Student: The target is a DUF7344 domain-containing protein from Haloplanus salinus, with this sequence: MDPHSSDVDTEAFDVQSHHIDTVFDLLRDRRRRYVLYALDDADGSVVPLEDVVEAVLTYEASVGETGERPPGQVVRTNLVHAHLPRLSSAGVIERNARTGEIRVDAHPLLDEWLGRVRSLEHE

The starting design is a 65-residue minibinder: MKKEEEEKEKEINREILKRIIRFQKRHDPKSKAYLLLKRKYKKAEKKNEFTDEAIMEALAIFLKQ

Here is the predicted structure of the unmutated complex.
């Protein structure tokens, strides 16, 4: 007998909905999506910052009309001061400031929606 | 039993659409994207159909701004 299954599912969805608000906030910014793609493409859960920067530069070059790479130091500064802190505060990553390494934390809801968004962008 | 799962999935999709619209409203309540998302929600509500395809269309609108 499980008349409360619907209520529990509704409460679980409400908790998921709070997390989904965070997910959509993270996914709104194109450059932040490229960071997330780079982390998703990495073979392990620890990724050097410079690998993420290089991947973002490549993604941005590939969608630009000219194919030109954006200024690498400008991108790096933007990631370090804007996007990585936002991802860290959301519990998606942990950054070791001493080594520059980024640990990717499991975030199943973000991973699901990132996949849907990625299929819409394809490049 | 399958009808219960269908109704549950539909309600989940309805809430997801409402969240996408809410985010777009907070971002820019006068945007073309927000107006399009509201129209898509009204259409889904009239048909009582909240499909995965509707979610993907809403995401496309949300991301293009």
């Amino acid at each position: 007998m499980d008349p409360h299954s619907s209520d529990v599912d509704t409460e679980a969805f409400d908790v998921q909905s709070h997390h989904i608000d965070t997910v959509f906030d993270l996914l709104r910014d194109r450059r932040r999506r490229y960071v997330l793609y780079a982390l998703d493409d990495a073979d392990g859960s620890v990724v050097p910052l410079e690998d993420v920067v290089e991947a973002v530069l490549t993604y941005e070059a590939s969608v630009g009309e000219t194919g030109e790479r954006p200024p690498g130091q400008v991108v790096r500064t933007n990631l370090v001061h804007a996007h990585l802190p936002r991802l860290s505060s959301a519990g998606v990553i942990e950054r070791n400031a001493r080594t520059g390494e980024i640990r990717v934390d499991a975030h199943p809801l973000l991973d699901e929606w990132l996949g849907r968004v990625r299929s819409l962008e394809h490049e | 039993m399958k009808k219960e799962e269908e109704e549950k999935e539909k309600e989940i999709n309805r809430e997801i659409l409402k969240r996408i619209i809410r985010f777009q409203k907070r971002h820019d309540p006068k945007s073309k994207a927000y107006l399009l998302l509201k129209r898509k929600y009204k259409k889904a509500e009239k048909k009582n159909e909240f499909t995965d395809e509707a979610i993907m269309e809403a995401l496309a609108i949300f991301l293009k701004q």

Where do they meet?

Tutor: All structures and binding effects here are computed predictions, not experimental measurements. The site is mostly helical, with hydrophobic target residues I20, F24, W113, V117 and L120 alongside charged D21, D25, R28, R33 and R116. From binder helix 1, I16, I20 and F23 gather on target F24, R19 forms a salt bridge with target D21, and H27 hydrogen-bonds to target R28. From helix 3, I55, M56, L59, F62 and L63 together cover target F24, R28, W113, R116, V117 and L120. Each step mutates the best design so far, the incumbent.

Student: Does E15F bring about stronger binding than that of the starting design?

Tutor: No, predicted binding is about equal. In helix 1, the glutamate only grazes target F13, whereas phenylalanine lies against F13, S17 and I20. Binder L63 also reaches target L120, while binder R19 loses target S17. The added contact brings no clear benefit, so the starting design stays.

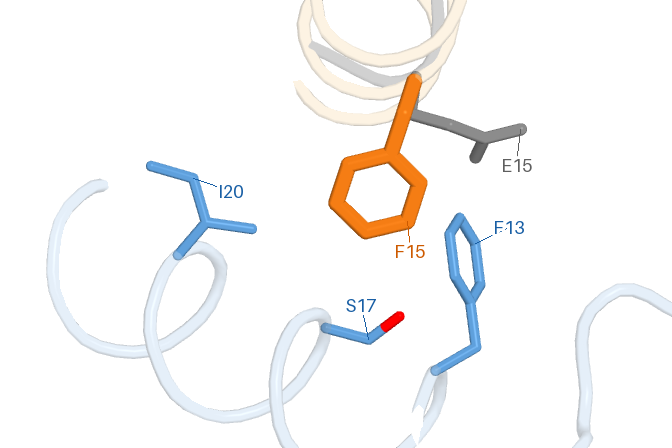
E15F beside target F13, S17 and I20, with the old binder overlaid on the new pose, the old side chain gray, the new one orange and target residues blue. Only one of the repeated predictions is pictured each time, with dashes for its possible hydrogen bonds; some don't hold up in repeat predictions, and the text doesn't count them.

Student: Does the L63I variant bind less well than the incumbent?

Tutor: No, it is predicted to bind far better. This helix 3 leucine touches only target V117. With isoleucine the pose shifts: the residue meets target R33, V117 and L120, and its backbone hydrogen-bonds to R33. Binder F62 gains target F24, and binder R19 hydrogen-bonds to the backbone of target S17. Isoleucine branches closer to the backbone, which may seat this end of the helix better. L63I is carried forward.

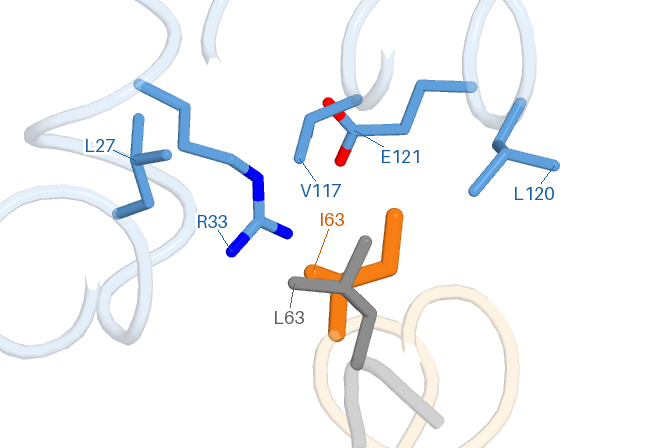
L63I with target L27, R33, V117, L120 and E121.

Student: Suppose I55Q is present. Does this become a poorer binder?

Tutor: Yes, a poorer one in the prediction. Both side chains rest on target W113 from helix 3, and glutamine adds a hydrogen bond to target R116. That bond apparently cannot compensate for placing a polar amide where a hydrocarbon meets the tryptophan. Binder I55 stays.

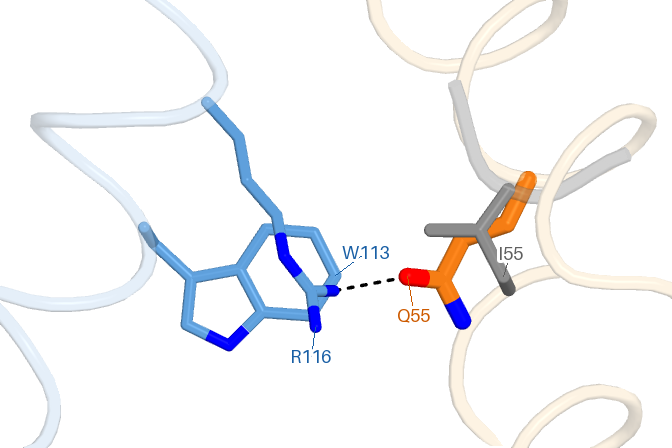
I55Q with target W113 and R116.

Student: Is R22M likely to hurt the interaction?

Tutor: No, it is expected to stay about the same. Neither residue at this helix 1 position keeps contact with the target. Binder R26 gains a salt bridge to target D21, while binder R19 loses its hydrogen bond to target S17. The incumbent stands.

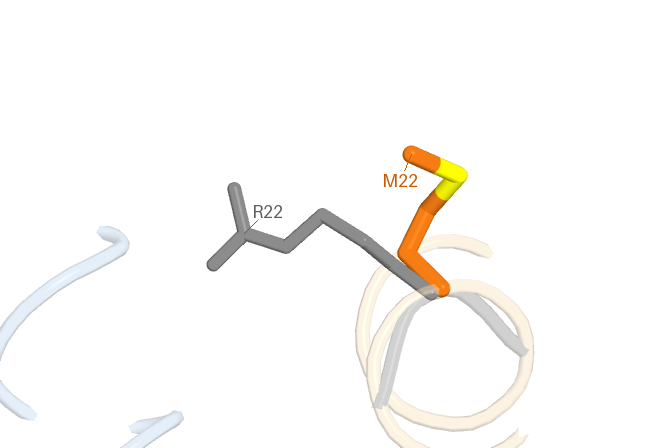
R22M, with the old binder overlaid on the new pose and no target residue near enough to draw.

Student: What's the likely effect of M56I+A60M?

Tutor: A large predicted loss in binding. In helix 3, M56 lies against target R116 and L120, and A60 also touches L120. The variant cannot be placed reliably, so its contacts are unknown. Methionine might crowd the space alanine fits, or isoleucine might lack the reach of M56, but this step cannot separate the two. Both mutations are dropped.

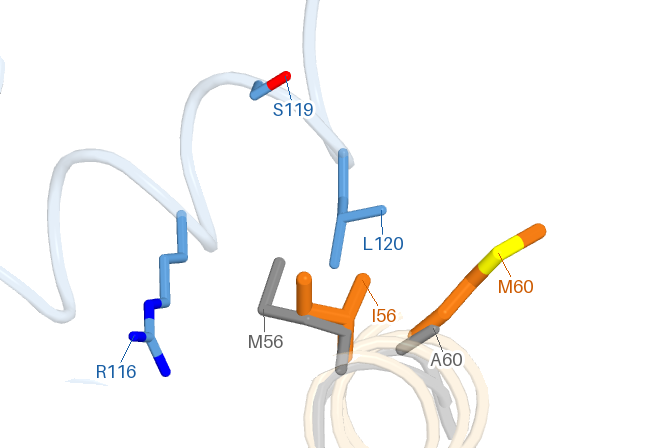
M56I+A60M with target R116, S119 and L120.

Student: Does F62Q strengthen binding over the incumbent?

Tutor: No, computed binding weakens sharply. The helix 3 phenylalanine sits against target F24 and R28, and with glutamine no dependable pose emerges. An aromatic ring suits both another ring and the flat face of an arginine, and a smaller, polar amide is probably a poor substitute. Binder F62 stays.

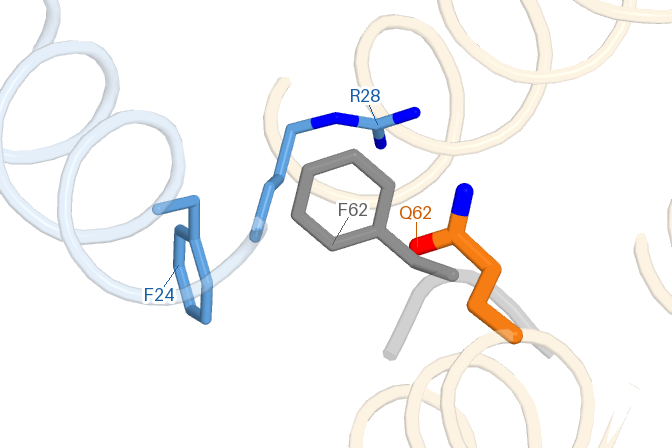
F62Q with target F24 and R28.

Student: Does the I12Y+E15F variant bind less well than the incumbent?

Tutor: No, it is modelled to bind better. In helix 1, I12 has no lasting contact, while tyrosine brushes target Q16, L109 and W113. Binder E15 only skims target Q16, while phenylalanine settles on Q16, S17 and I20. Binder I16 also gains target I20, though binder R19 loses its hydrogen bond to target S17. The rings may cover this edge of the site more fully. E15F alone makes little difference in the starting design, but that design lacks L63I, so neither mutation can take sole credit. Both are carried forward.

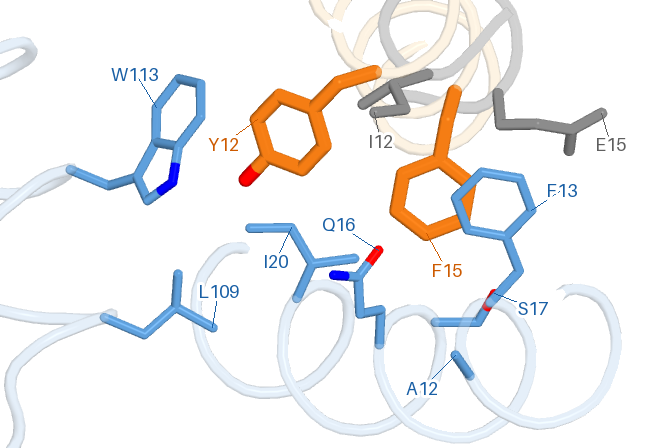
I12Y+E15F with target residues including F13, Q16, S17, I20, L109 and W113.

Student: Suppose the binder carries I16F+F23I. Is it a poorer binder?

Tutor: Yes, it is predicted to be poorer. Both positions are in helix 1. Position 16 touches target I20, F24 and W113 either way. Binder F23 spans target D21, F24, D25 and R28, but isoleucine retains only D21. That lost coverage may outweigh a new salt bridge from binder R26 to target D25, although extra bulk at 16 could also matter. Neither mutation is kept.

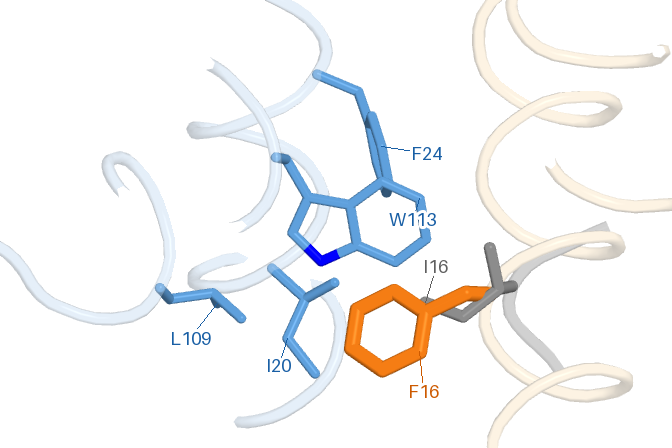
I16F with target I20, F24, L109 and W113.

Student: Is I20L in the binder likely to hurt the interaction?

Tutor: No, it is actually predicted to help. Both isomers touch target F24 from helix 1, and binder H27 loses its hydrogen bond to target R28, so the contacts do not explain the gain. Leucine may fit the ring better or favor the helix more. I20L joins the incumbent.

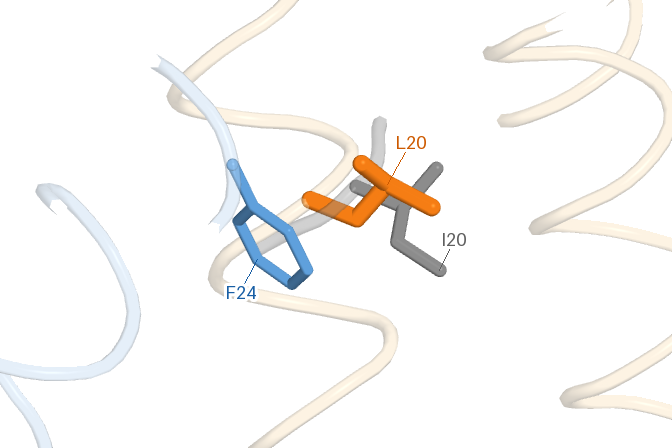
Binder I20L with target F24.

Student: What's the likely effect of A33S?

Tutor: A loss in predicted binding. This position is in binder helix 2, where neither residue holds any target contact, so the interface offers no explanation. Serine is more polar and less helix-friendly, and might unsettle the binder's own fold. Alanine stays.

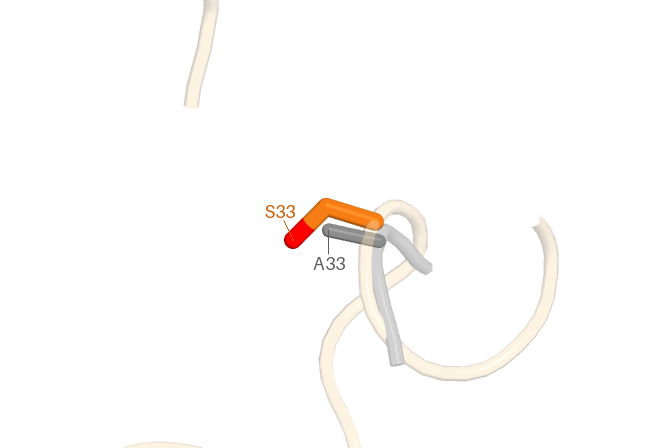
Binder A33S, with no target residue close enough to show.

Student: Does F15Y+I63V give stronger binding than the incumbent?

Tutor: No, modelled binding roughly matches it. Binder F15 meets target F13, Q16, S17 and I20; tyrosine keeps F13 and S17 and hydrogen-bonds to the S17 backbone. Binder I63 meets target R33, V117, L120 and E121; the smaller valine keeps R33 and V117, with a hydrogen bond from its backbone to R33. New bonds may offset lost packing, or one mutation may mask the other. The incumbent is unchanged.

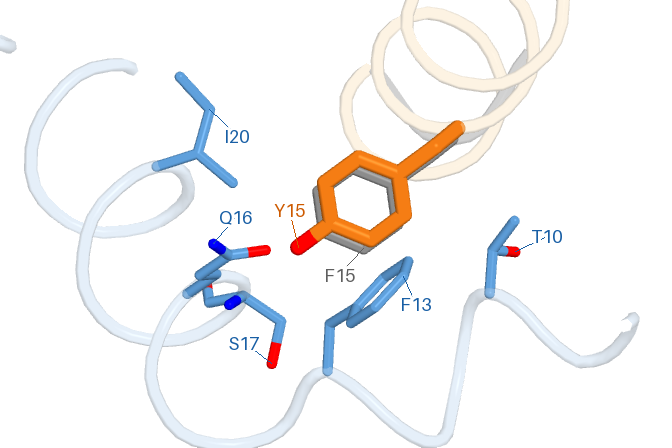
F15Y with target T10, F13, Q16, S17 and I20.

Student: Does the T51N variant bind less well?

Tutor: No, it is expected to bind about as well. This step swaps small polar residues in a binder loop, and neither engages the target. Threonine stays.

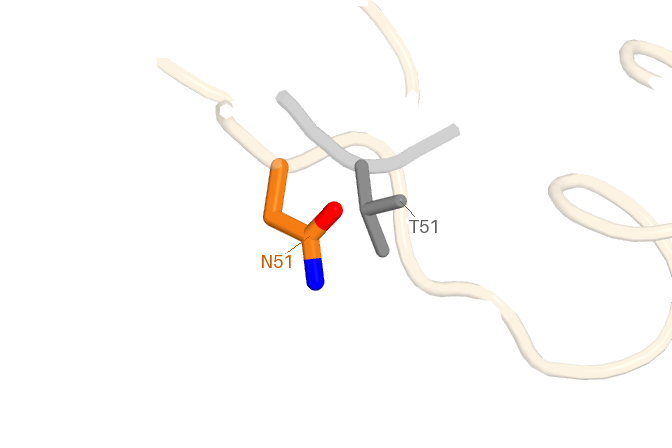
T51N, with no target residue within drawing range.

Student: Suppose I63L is introduced now. Does the binder become poorer?

Tutor: Yes, poorer by prediction. Leucine keeps target R33, V117 and L120 but loses E121. Valine also lacks that contact, with no net penalty alongside F15Y, so target E121 alone is a doubtful explanation. Branching next to the backbone, shared by isoleucine and valine, may matter more. Binder I63 is retained.

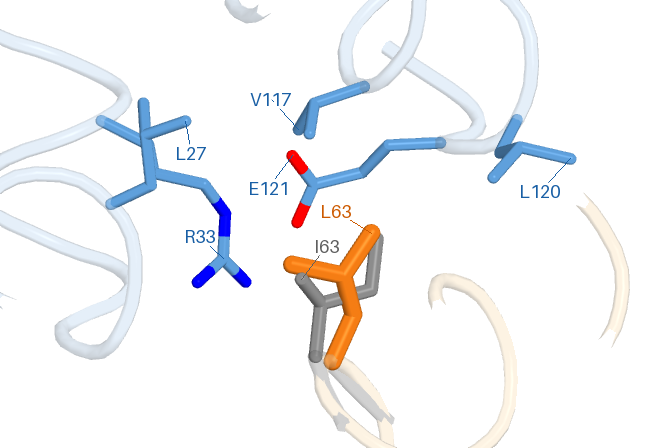
I63L with target L27, R33, V117, L120 and E121.

Student: Is E11K likely to harm the interaction?

Tutor: No, the computed interaction stays much the same. The helix 1 glutamate has no persistent target contact, and lysine only grazes target F13. Reversing the charge seems to matter little here, and the mutation is not kept.

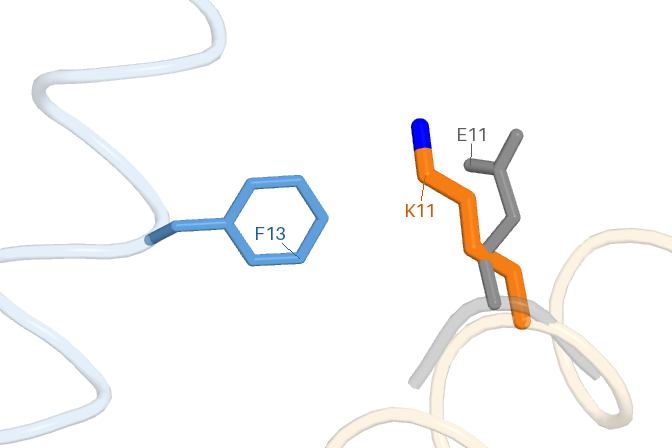
E11K with target F13.

Student: What effect is E11V likely to have?

Tutor: No real change is predicted. Unlike glutamate, valine rests against target F13, but hydrophobic contact with this loop residue apparently adds little. Binder E11 stays.

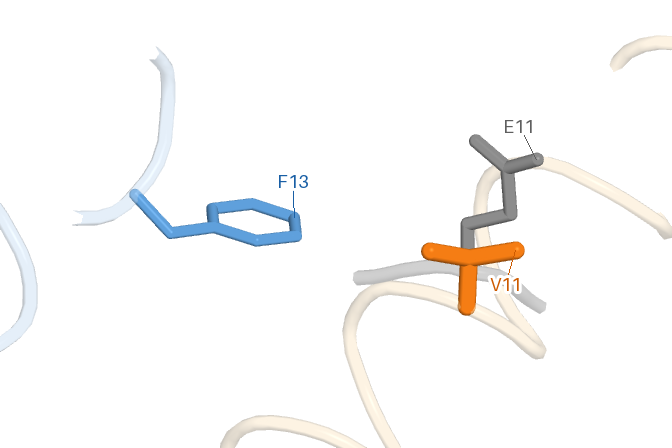
E11V with target F13.

Student: Does Y12I+L59F bring stronger binding than the incumbent?

Tutor: No, predicted binding weakens. Isoleucine gives up the tyrosine's light contacts with target Q16, L109 and W113. In helix 3, L59 nestles among target W113, R116, V117 and L120, whereas phenylalanine touches F24 and W113. Binder R19 gains target F24 and binder F23 gains target D21, but binder I16 loses target I20. The ring may fit the leucine's space poorly, though losing tyrosine could contribute too. Both mutations are dropped.

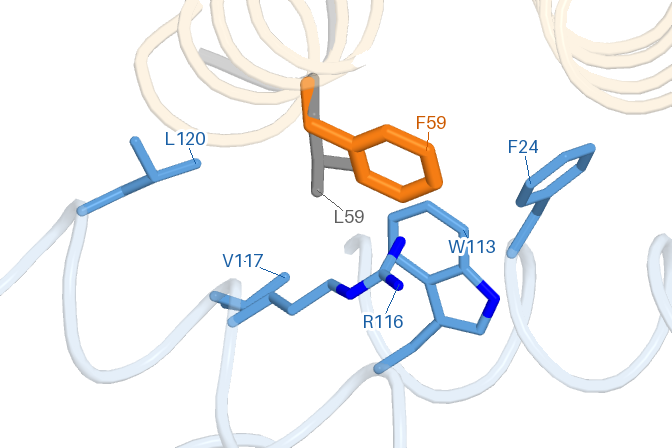
L59F with target F24, W113, R116, V117 and L120.

Student: Does the E11D variant bind less well than the incumbent?

Tutor: No, about as well in the prediction. The shorter acid, like glutamate, makes no stable target contact, in keeping with a tolerant position at the rim. The incumbent stands.

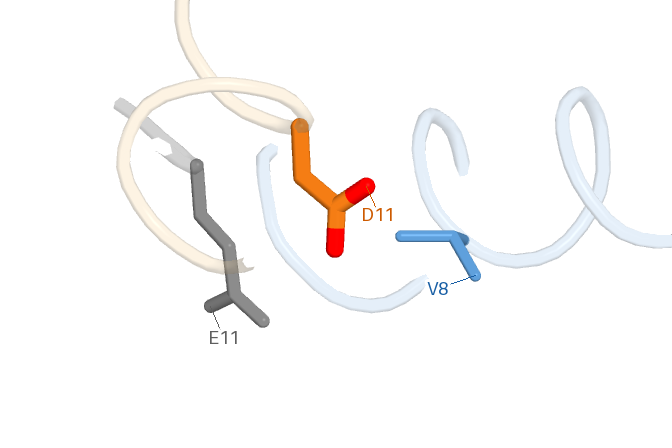
E11D with target V8.

Student: Suppose Y12F+L20E is present. Is this a poorer binder?

Tutor: Yes, it is predicted to be far poorer. In the incumbent, Y12 brushes target Q16, L109 and W113, and L20 lies on target F24. The variant has no trustworthy pose to compare. Burying a charge against that target ring is a plausible cause, but the loss of the tyrosine hydroxyl is not tested separately. Neither mutation is kept.

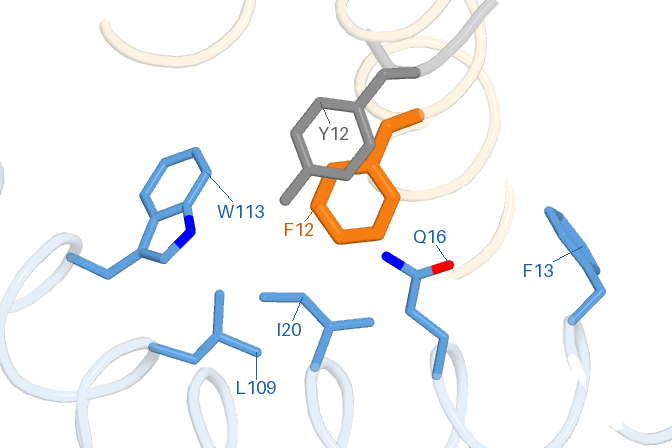
Y12F with target F13, Q16, I20, L109 and W113.

Student: Which design is best overall?

Tutor: The one carrying I12Y+E15F+I20L+L63I, which has a confidently modelled interface and is predicted to bind far better than the start. Its sequence is: MKKEEEEKEKEYNRFILKRLIRFQKRHDPKSKAYLLLKRKYKKAEKKNEFTDEAIMEALAIFIKQ

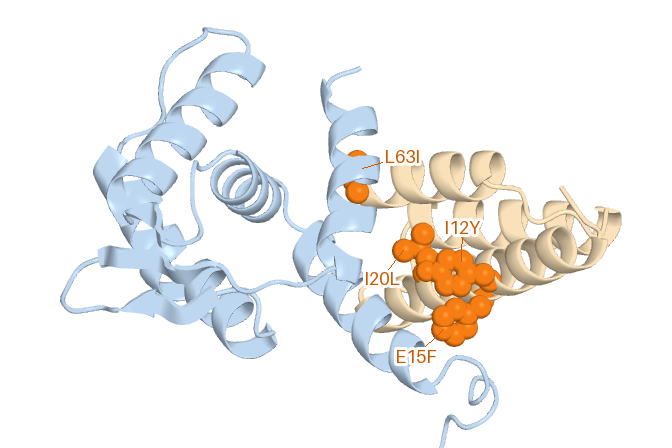
The whole final complex, with the target pale blue, the binder pale orange and the side chains that differ from the start as orange spheres.

Student: What does this target want from a binder?

Tutor: The predictions favor a hydrophobic face on two helices, covering target F24, W113, V117 and L120. On binder helix 3, they favor isoleucine over leucine at 63, the clearest gain, along with an aromatic ring at 62 against target F24 and R28, and a nonpolar residue at 55 against target W113. Keeping binder M56, L59 and A60 also looks sensible, though that evidence comes from paired mutations.

On helix 1, they favor leucine over isoleucine at 20, against target F24. Paired mutations support binder Y12 with F15, and keeping I16 with F23. Binder R19 and R26 form salt bridges to target D21, although neither is tested directly. Binder positions 11, 22 and 51 tolerate the substitutions tried.

The predictions disfavor glutamine at binder 55 or 62, serine at 33, and possibly charge at 20 or extra bulk at 16, 59 and 60. Side-chain shape appears to matter more than simply adding contacts or hydrogen bonds.